# Design review: a minibinder against O-succinylbenzoic acid–CoA ligase

The target was O-succinylbenzoic acid–CoA ligase from Enterobacteriaceae, an enzyme of menaquinone biosynthesis. The sequence used may represent one domain of the protein.

Target sequence: MTFNDWPWRHWRQRRGEALALRLNNQPLTWRELCARVDALASGFAAQGVMEGQGVALRAYNQPETLLAWLALLQCGARVLPLNPQLPAVLLQALLPALTMQHQLVLNGDVLPGIYRC

The site was a broad, mostly hydrophobic surface of tryptophans and leucines on helices, bordered by short strands and more polar loops. The binder, 72 residues long, lay across it as two helices joined by a loop.

Starting binder sequence: MKIIEALIEFKKMFKNGFNALIKALEKFFSPDDDDSRHFIMFLIEILKEDYDKDQKKFKKLIKKLAKKEKKQ

Co-folded model of the target and the binder:
Amino acid sequence: MTFNDWPWRHWRQRRGEALALRLNNQPLTWRELCARVDALASGFAAQGVMEGQGVALRAYNQPETLLAWLALLQCGARVLPLNPQLPAVLLQALLPALTMQHQLVLNGDVLPGIYRC
Amino acid sequence: MKIIEALIEFKKMFKNGFNALIKALEKFFSPDDDDSRHFIMFLIEILKEDYDKDQKKFKKLIKKLAKKEKKQ
């Protein structure tokens, strides 16, 4: 069973106004969650994230990280979550060995960016 | 021995990253019904599978490097 086989997207039609999660103390419905994930996934795909590719997700524990992770899963990516405090030079040596084609850095400048290894 | 310390730090970064996502799921989702709870559990299983695969690749890399060091 993969993420895209999961029927959670049908909740948009049947539970669309029900609370899914809170983003910065604001409620986010299932419809709004799916719309946000769709938009992010389309953006990641436009930046070259392809099914089966590895993406290192460098992010803190925050709601935007969950949205980015869900969007990467929707693209079919393999996701490696990492502590963003680790030195980038060490990651440059290790990420190719783990077959990571991209990295996504969250925080600081607010919006996700895809950074190819 | 400094190489071993660096490898311990890299292994730790994988665990800390996956644990941070698990904690985010528990903090930000409101699993008040069975469907939401089931979705969160499914996401945690994806994280565990990805963690296990990445750890396997990391262990294989370490074994290869150790063998090359002994031959040279």

All structures and binding outcomes described here came from computation, and none was measured experimentally. Each variant was compared with its parent, the best design up to that point. Swaps were always in the binder, and target residues are identified as such.

## The helix faces near the target's Trp69

The first variant changed leucine 25 to isoleucine and isoleucine 46 to valine. Leu25 had rested against the target's Leu66 and Trp69, and Ile46 against its Phe3 and Leu73. Predicted binding was essentially unchanged, and the parent stayed. Ile25 kept only the tryptophan contact, while the shorter Val46 had no steady partner, suggesting some slack in this packing.

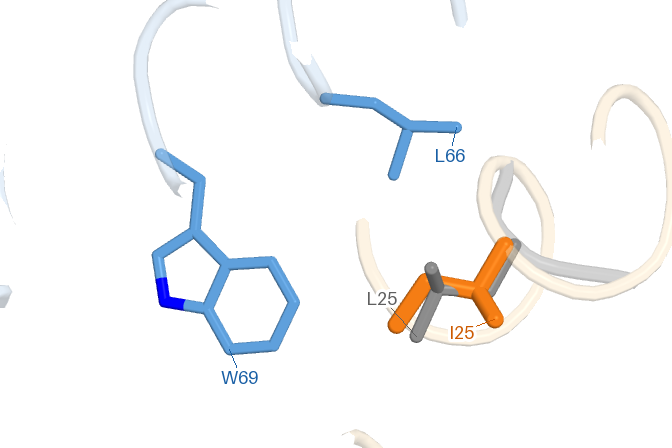
Leucine 25 to isoleucine beside the target's Leu66 and Trp69, with the old side chain gray, the new one orange and target residues blue. Only one of the repeated predictions is pictured each time, with dashes for its possible hydrogen bonds; the description keeps to bonds found in a majority of the models.

Next came phenylalanine 18 to valine with leucine 47 to arginine. Phe18 had covered the target's Leu80 and Pro81, and Leu47 had met its Trp69. The calculation strongly disfavored the pair, which was dropped. The binder could not be placed reliably, so there were no new contacts to read. Putting a charge on a hydrophobic face was a plausible cause, though losing the aromatic ring may have contributed.

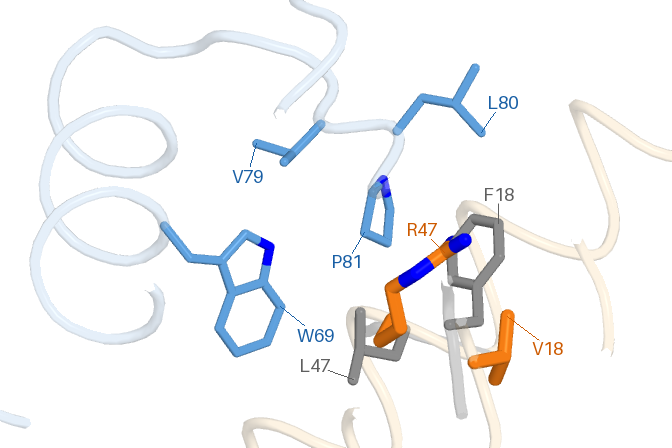
Leucine 47 to arginine and phenylalanine 18 to valine, with the target's Trp69, Leu80 and Pro81.

Leucine 21 to isoleucine was then paired with leucine 25 to isoleucine. Both leucines had touched the target's Trp69, the former also reaching its Pro81 and the latter its Leu66. This variant was predicted to improve binding and became the parent. Ile21 kept its partners, and Ile25 kept the tryptophan. Elsewhere, Met13 gained a backbone hydrogen bond with the target's Asn83, and Phe39 reached the target's Trp11. The β-branched side chains may have reseated the helices slightly, but neither swap was tested alone.

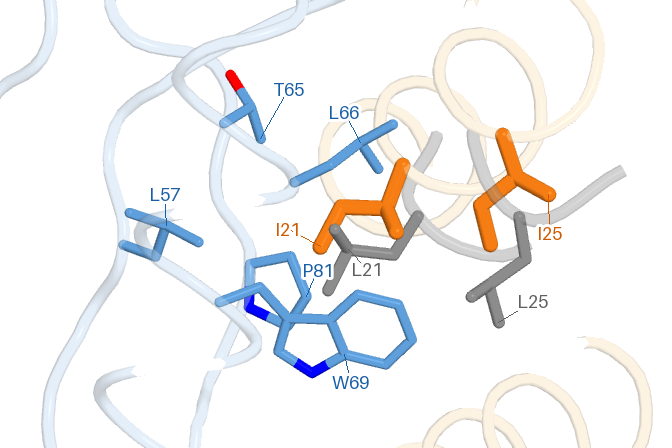
Leucines 21 and 25 to isoleucine, with the target's Leu66, Trp69 and Pro81.

## The connecting loop and its surroundings

In the binder's loop, aspartate 32, which only grazed the target's Leu19, was changed to glutamate. The calculation showed no real preference, so the swap was not kept. The longer side chain lay against the target's Leu19 and Arg22 and formed a salt bridge with the arginine. Water may have competed well enough for both charges to leave little net gain.

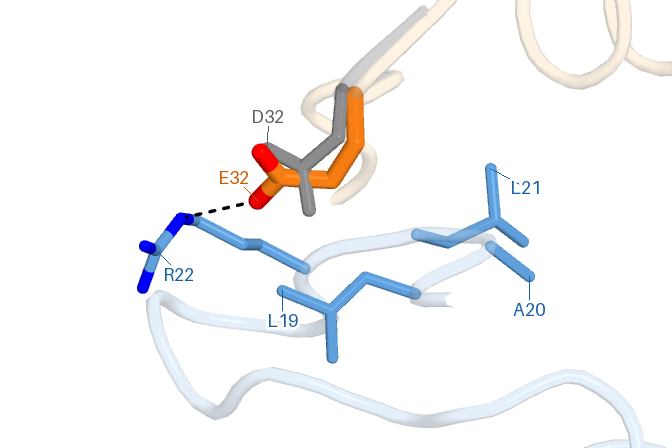
Aspartate 32 to glutamate, beside the target's Leu19 through Arg22.

Lysine 23 to aspartate reversed a charge on the first helix, where the lysine had brushed the target's Asn61. Predicted binding stayed level, and the parent was retained. Asp23 made equally faint contact, so the position probably sat too far out for its charge to matter.

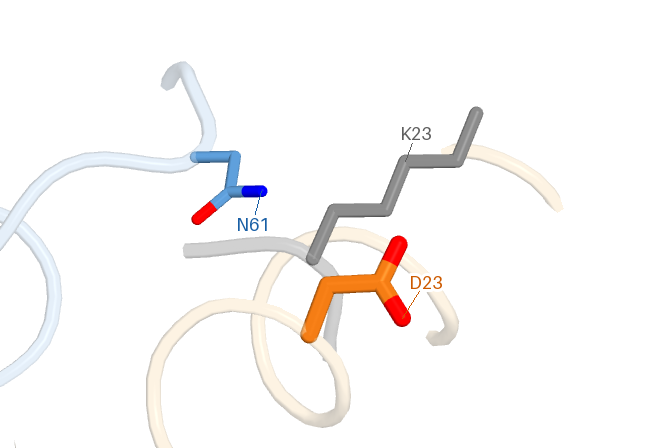
Lysine 23 to aspartate, near the target's Asn61.

Serine 30 to isoleucine enlarged a loop residue that had lightly touched the target's Leu21 and Arg22. It was neither favored nor disfavored and was left behind. Ile30 spread along the target's Leu19 through Arg22 and made a backbone hydrogen bond with its Ala20. These added contacts did not explain the flat result.

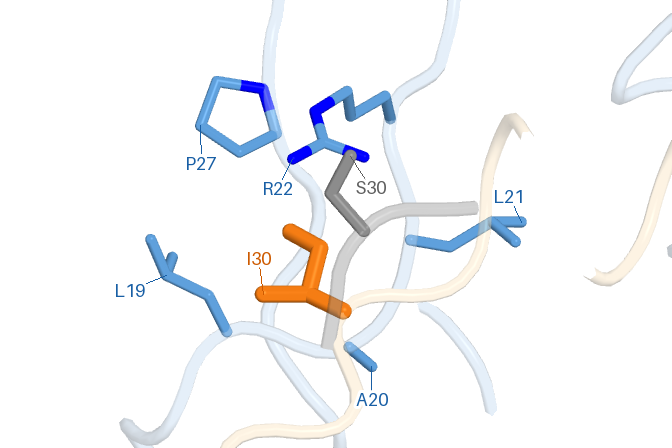
Serine 30 to isoleucine, with the target's Leu19 through Arg22 and Pro27.

One variant combined serine 30 to asparagine, phenylalanine 39 to valine and aspartate 54 to threonine. Ser30 had skimmed the target's Leu21 and Arg22, Phe39 had nestled among its Phe3, Trp8, Trp11 and Trp30, and Asp54 had leaned on its Leu80. The combination was predicted to impair binding and was dropped. Asn30 bonded to the backbone of the target's Ala20, but Val39 lost the target's Phe3, as did Phe42, and Thr54 hardly reached its former partner. Underfilling the aromatic cluster was a likely cost, although the swaps could not be separated.

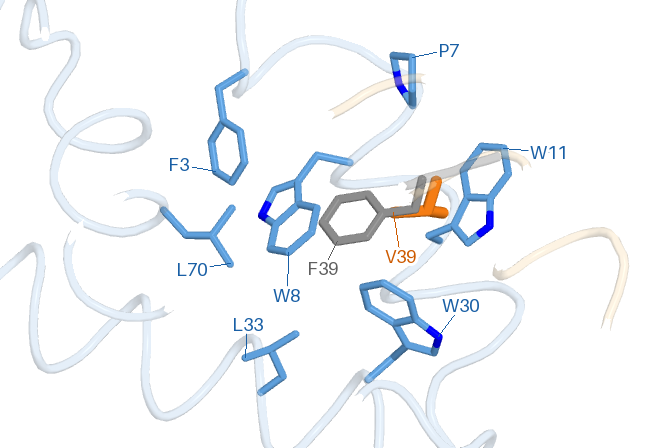
Phenylalanine 39 to valine, among the target's Phe3, Trp8, Trp11 and Trp30.

## Along the two helices

Methionine 13 to glycine came with aspartate 34 to asparagine. Met13 had lain against the target's Asn83 and Leu86, whereas Asp34 had no steady partner. The prediction scarcely moved, and neither swap was kept. Gly13 lost the packing but preserved the backbone hydrogen bond to the target's Asn83, and Asn34 remained unengaged. Position 13 apparently depended little on its side chain.

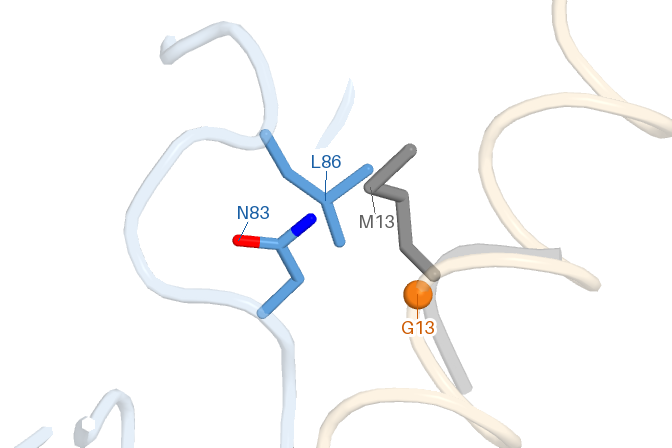
Methionine 13 to glycine, beside the target's Asn83 and Leu86.

Phenylalanine 18 to valine was next combined with leucine 43 to methionine. In this parent Phe18 only brushed the target's Pro81, while Leu43 sat against its Phe3, Trp69 and Leu70. The calculation disfavored the variant, so the parent stood. Val18 settled against the proline, and Met43 lost the target's Phe3. Flexible methionine may have fitted less well than branched leucine, or the smaller residue at 18 may have weakened the binder's own packing.

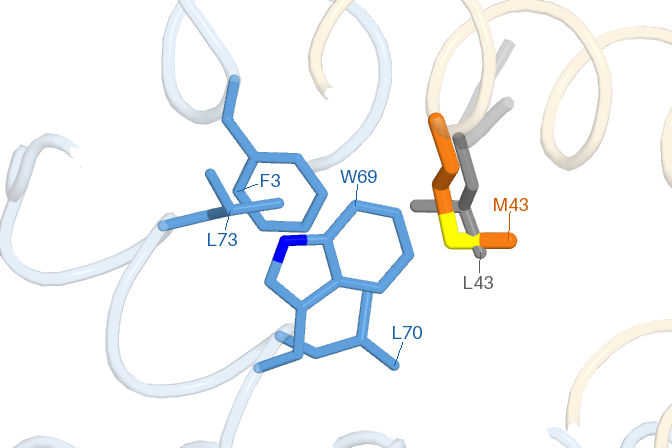
Leucine 43 to methionine, with the target's Phe3, Trp69, Leu70 and Leu73.

Another variant changed phenylalanine 14 to methionine, aspartate 35 to glycine and aspartate 50 to glycine. Phe14 had contacted the target's Leu80 and Leu82, Asp35 had touched its Trp11 and formed a salt bridge with its Arg15, and Asp50 had grazed its Val79. Binding was predicted to improve, and all three swaps were carried forward. Met14 stayed on the target's Leu80, which Phe10 now also reached, while the glycines made little or no contact. A more adaptable side chain at 14, or less charge beside hydrophobic surface, may have outweighed the lost salt bridge. No single swap could be credited.

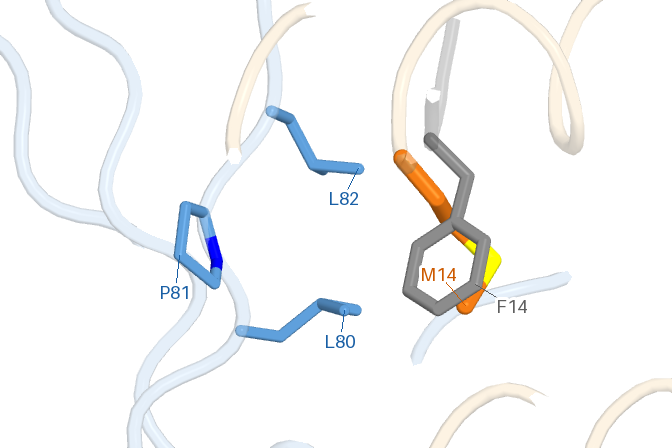
Phenylalanine 14 to methionine, over the target's Leu80, Pro81 and Leu82.

## The loop and the first helix

Serine 30 to proline was tried with aspartate 32 to glutamate. In the new parent, Ser30 touched the target's Leu19 and made a backbone hydrogen bond with its Ala20, while Asp32 skimmed its Ala18 and Leu19. The variant was predicted to impair binding severely and was discarded. Neither new residue held a steady contact, and Ser36 lost its hold on the target's Trp11 and Trp30. Since Glu32 had been neutral in an earlier parent, proline was the likelier cause: it restricts the backbone and has no amide hydrogen to donate.

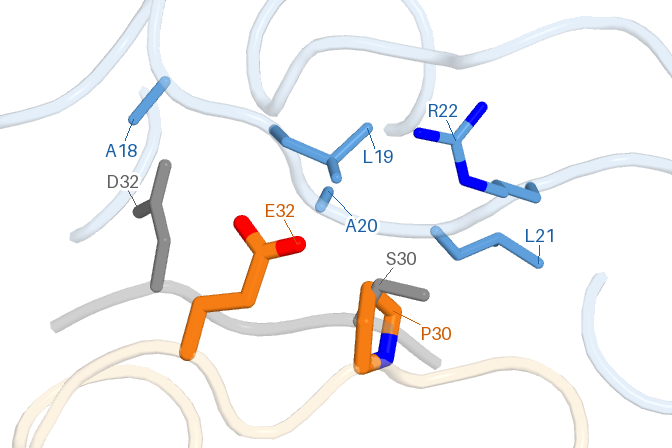
Serine 30 to proline and aspartate 32 to glutamate, beside the target's Ala18 through Arg22.

Phenylalanine 28 to tyrosine added a hydroxyl to a ring lying against the target's Asn61, Gln62 and Pro63. The calculation was indifferent, and phenylalanine stayed. Tyr28 preserved the glutamine and proline contacts and a backbone hydrogen bond with the target's Arg22, so the hydroxyl seemed to be accommodated without adding anything useful.

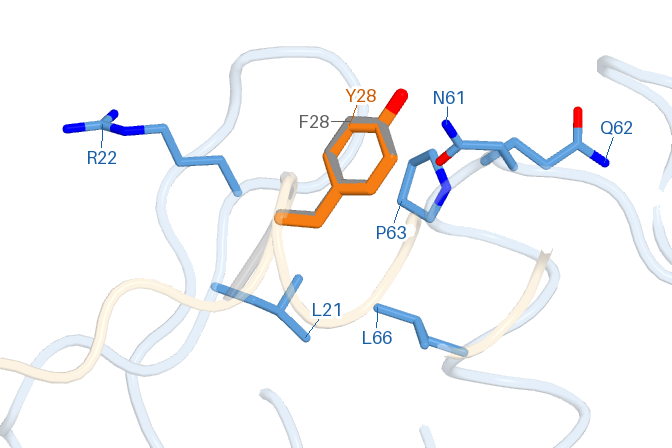
Phenylalanine 28 to tyrosine, with the target's Arg22, Asn61, Gln62 and Pro63.

Isoleucine 25 to threonine accompanied glycine 35 to alanine. Ile25 had rested on the target's Trp69, and Gly35 had lain just within reach of its Trp11 and Arg15. Predicted binding was about the same, leaving the parent in place. Thr25 made only faint contact, while Ala35 met the target's Trp11. Either the loss and gain offset each other or both positions were fairly permissive.

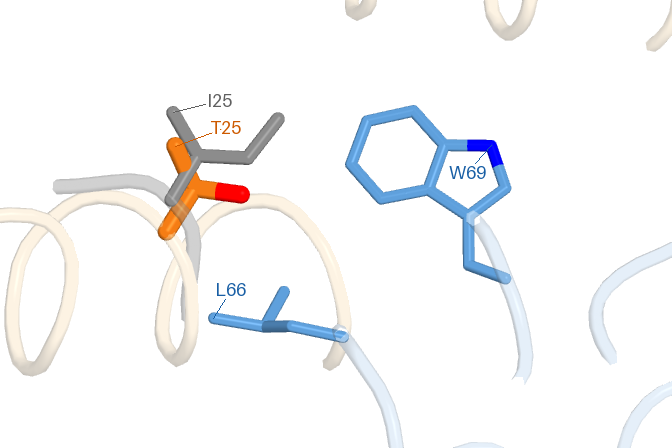
Isoleucine 25 to threonine, near the target's Leu66 and Trp69.

Glutamate 9, which lay against the target's Leu86, was changed to leucine. The calculation favored this single swap, and the variant became the parent. Leu9 kept the same partner, so the gain probably came from a better chemical match: leucine can cover a hydrophobic neighbor without the cost of stripping water from a carboxylate. Small shifts elsewhere, including a new contact between Ala20 on the binder and the target's Asn61, may also have played a part.

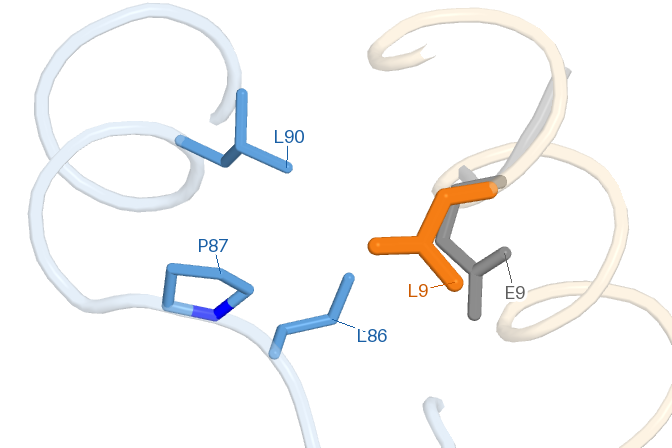
Glutamate 9 to leucine, beside the target's Leu86, Pro87 and Leu90.

The next variant joined serine 30 to proline with aspartate 34 to asparagine. Ser30 had bonded to the backbone of the target's Ala20, and Asp34 had no regular contact. This pair was heavily disfavored and was not kept. Pro30 touched the target's Leu19 but lacked the hydrogen bond, and both Phe29 and Ser36 lost contacts with the target's Trp30. Asn34 remained unengaged and had appeared in a neutral variant, which again pointed to proline disturbing the loop.

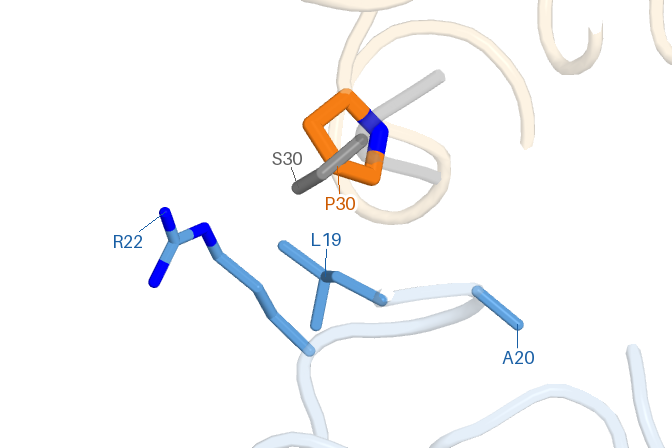
Serine 30 to proline, with the target's Leu19, Ala20 and Arg22.

## The target's tryptophans and the strand around its Pro81

Aspartate 34 to asparagine, phenylalanine 39 to methionine and tyrosine 51 to threonine were made together on the second helix. Of the old residues, only Phe39 had steady partners, the target's Trp6, Trp8 and Trp30. A large loss of binding was predicted, and the parent stayed. Met39 exchanged the target's Trp6 for its Leu70, and Ser30 lost its backbone hydrogen bond. As with valine at 39, removing the ring may have weakened aromatic packing. Thr51 made no steady target contact but could have destabilized the binder's helix.

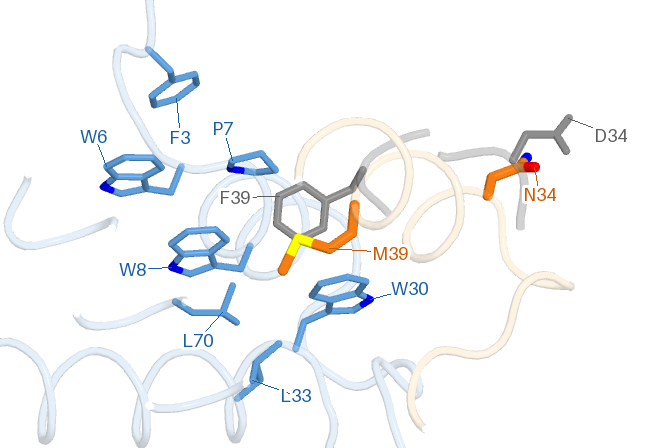
Phenylalanine 39 to methionine and aspartate 34 to asparagine, with the target's Trp6, Trp8, Trp30 and Leu70.

Leucine 47, resting on the target's Trp69, was changed to glutamine. The swap was predicted to impair binding sharply and was dropped. Gln47 still touched the tryptophan, so contact alone was not enough. A polar amide probably paid a price for burial in this hydrophobic setting, which would also fit the earlier variant carrying arginine here.

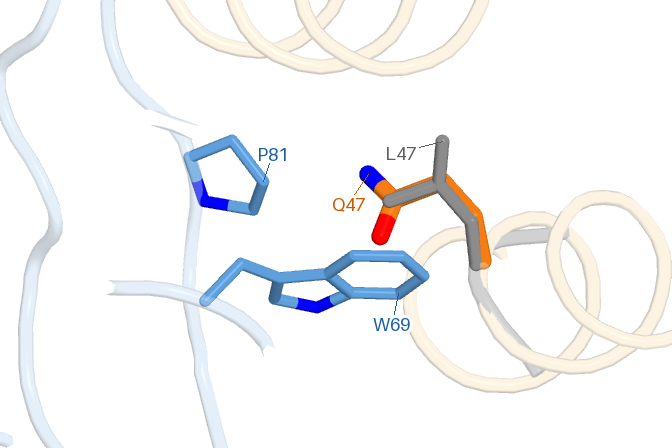
Leucine 47 to glutamine, beside the target's Trp69 and Pro81.

Alanine 6 to lysine was combined with leucine 47 to glutamine and tyrosine 51 to threonine. Ala6 had touched the target's Leu90 and Leu47 its Trp69, while Tyr51 had no steady partner. The calculation strongly disfavored this variant, and it was set aside. No dependable bound arrangement emerged. Gln47 could have accounted for the loss by itself, leaving the effects of the other swaps unknown.

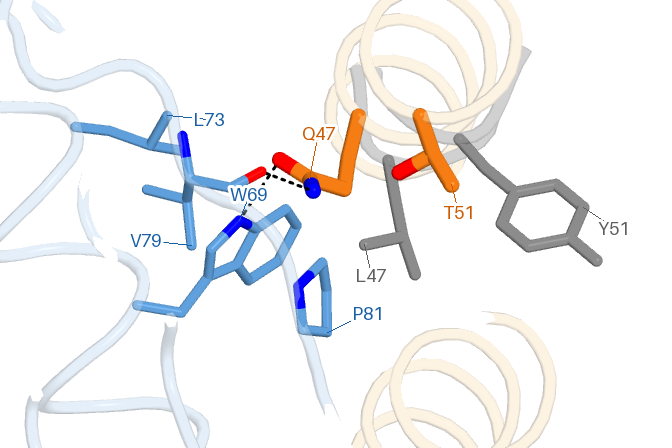
Leucine 47 to glutamine and tyrosine 51 to threonine, with the target's Trp69, Leu73, Val79 and Pro81.

Glycine 17 to valine added a side chain where the first helix lightly touched the target's Pro81, Leu82 and Asn83. Predicted binding fell steeply, and glycine was retained. The model gave no trustworthy placement for the binder. The likely explanation was steric: glycine may have let the helix pass close to the strand, leaving no room for a branched side chain.

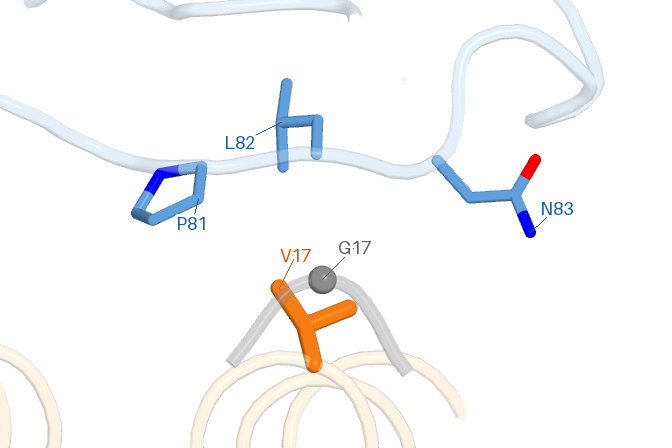
Glycine 17 to valine, facing the target's Pro81, Leu82 and Asn83.

## The whole interface

The best design was the variant that introduced glutamate 9 to leucine. It also carried phenylalanine 14 to methionine, leucines 21 and 25 to isoleucine, and aspartates 35 and 50 to glycine. The calculation favored it over the starting binder by a large margin, and its interface was modelled with confidence.

Final binder sequence: MKIIEALILFKKMMKNGFNAIIKAIEKFFSPDDDGSRHFIMFLIEILKEGYDKDQKKFKKLIKKLAKKEKKQ

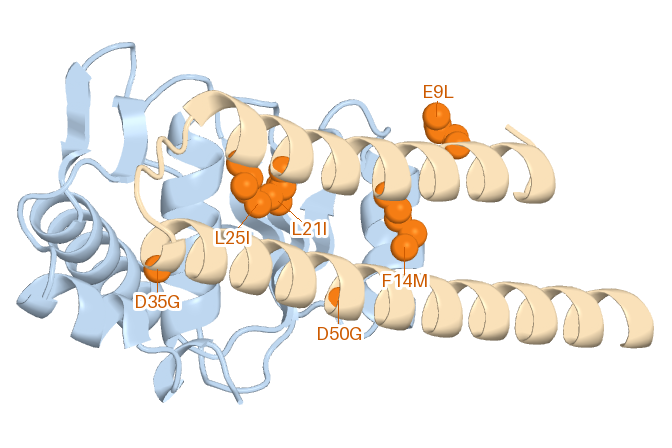
The final complex, with the target pale blue, the binder pale orange and side chains that differ from the start as orange spheres.

The predictions favored a continuous hydrophobic face across both helices. On the first, Leu9, Phe10 and Met14 covered the target's leucine-rich stretch from Leu80 to Leu98, and leucine in place of glutamate at 9 was the only gain traced to a single swap. Ile21, Ile25, Leu43 and Leu47 surrounded the target's Trp69. The case for a nonpolar side chain was clearest at 47. Leucine at 43, phenylalanine at 18 and an aromatic ring at 39 also appeared preferable, although that evidence came from combined swaps.

At the edges, the favored design made backbone hydrogen bonds from Met13, Phe28 and Ser30 to the target's Asn83, Arg22 and Ala20, respectively. Those binder positions tolerated some side-chain changes, as did 23, 25 and 32, but extra peripheral contacts brought no predicted gain. The predictions argued against proline at 30, a polar or charged residue at 47 and loss of the ring at 39, and they favored leaving glycine at 17 over adding bulk against the target's strand.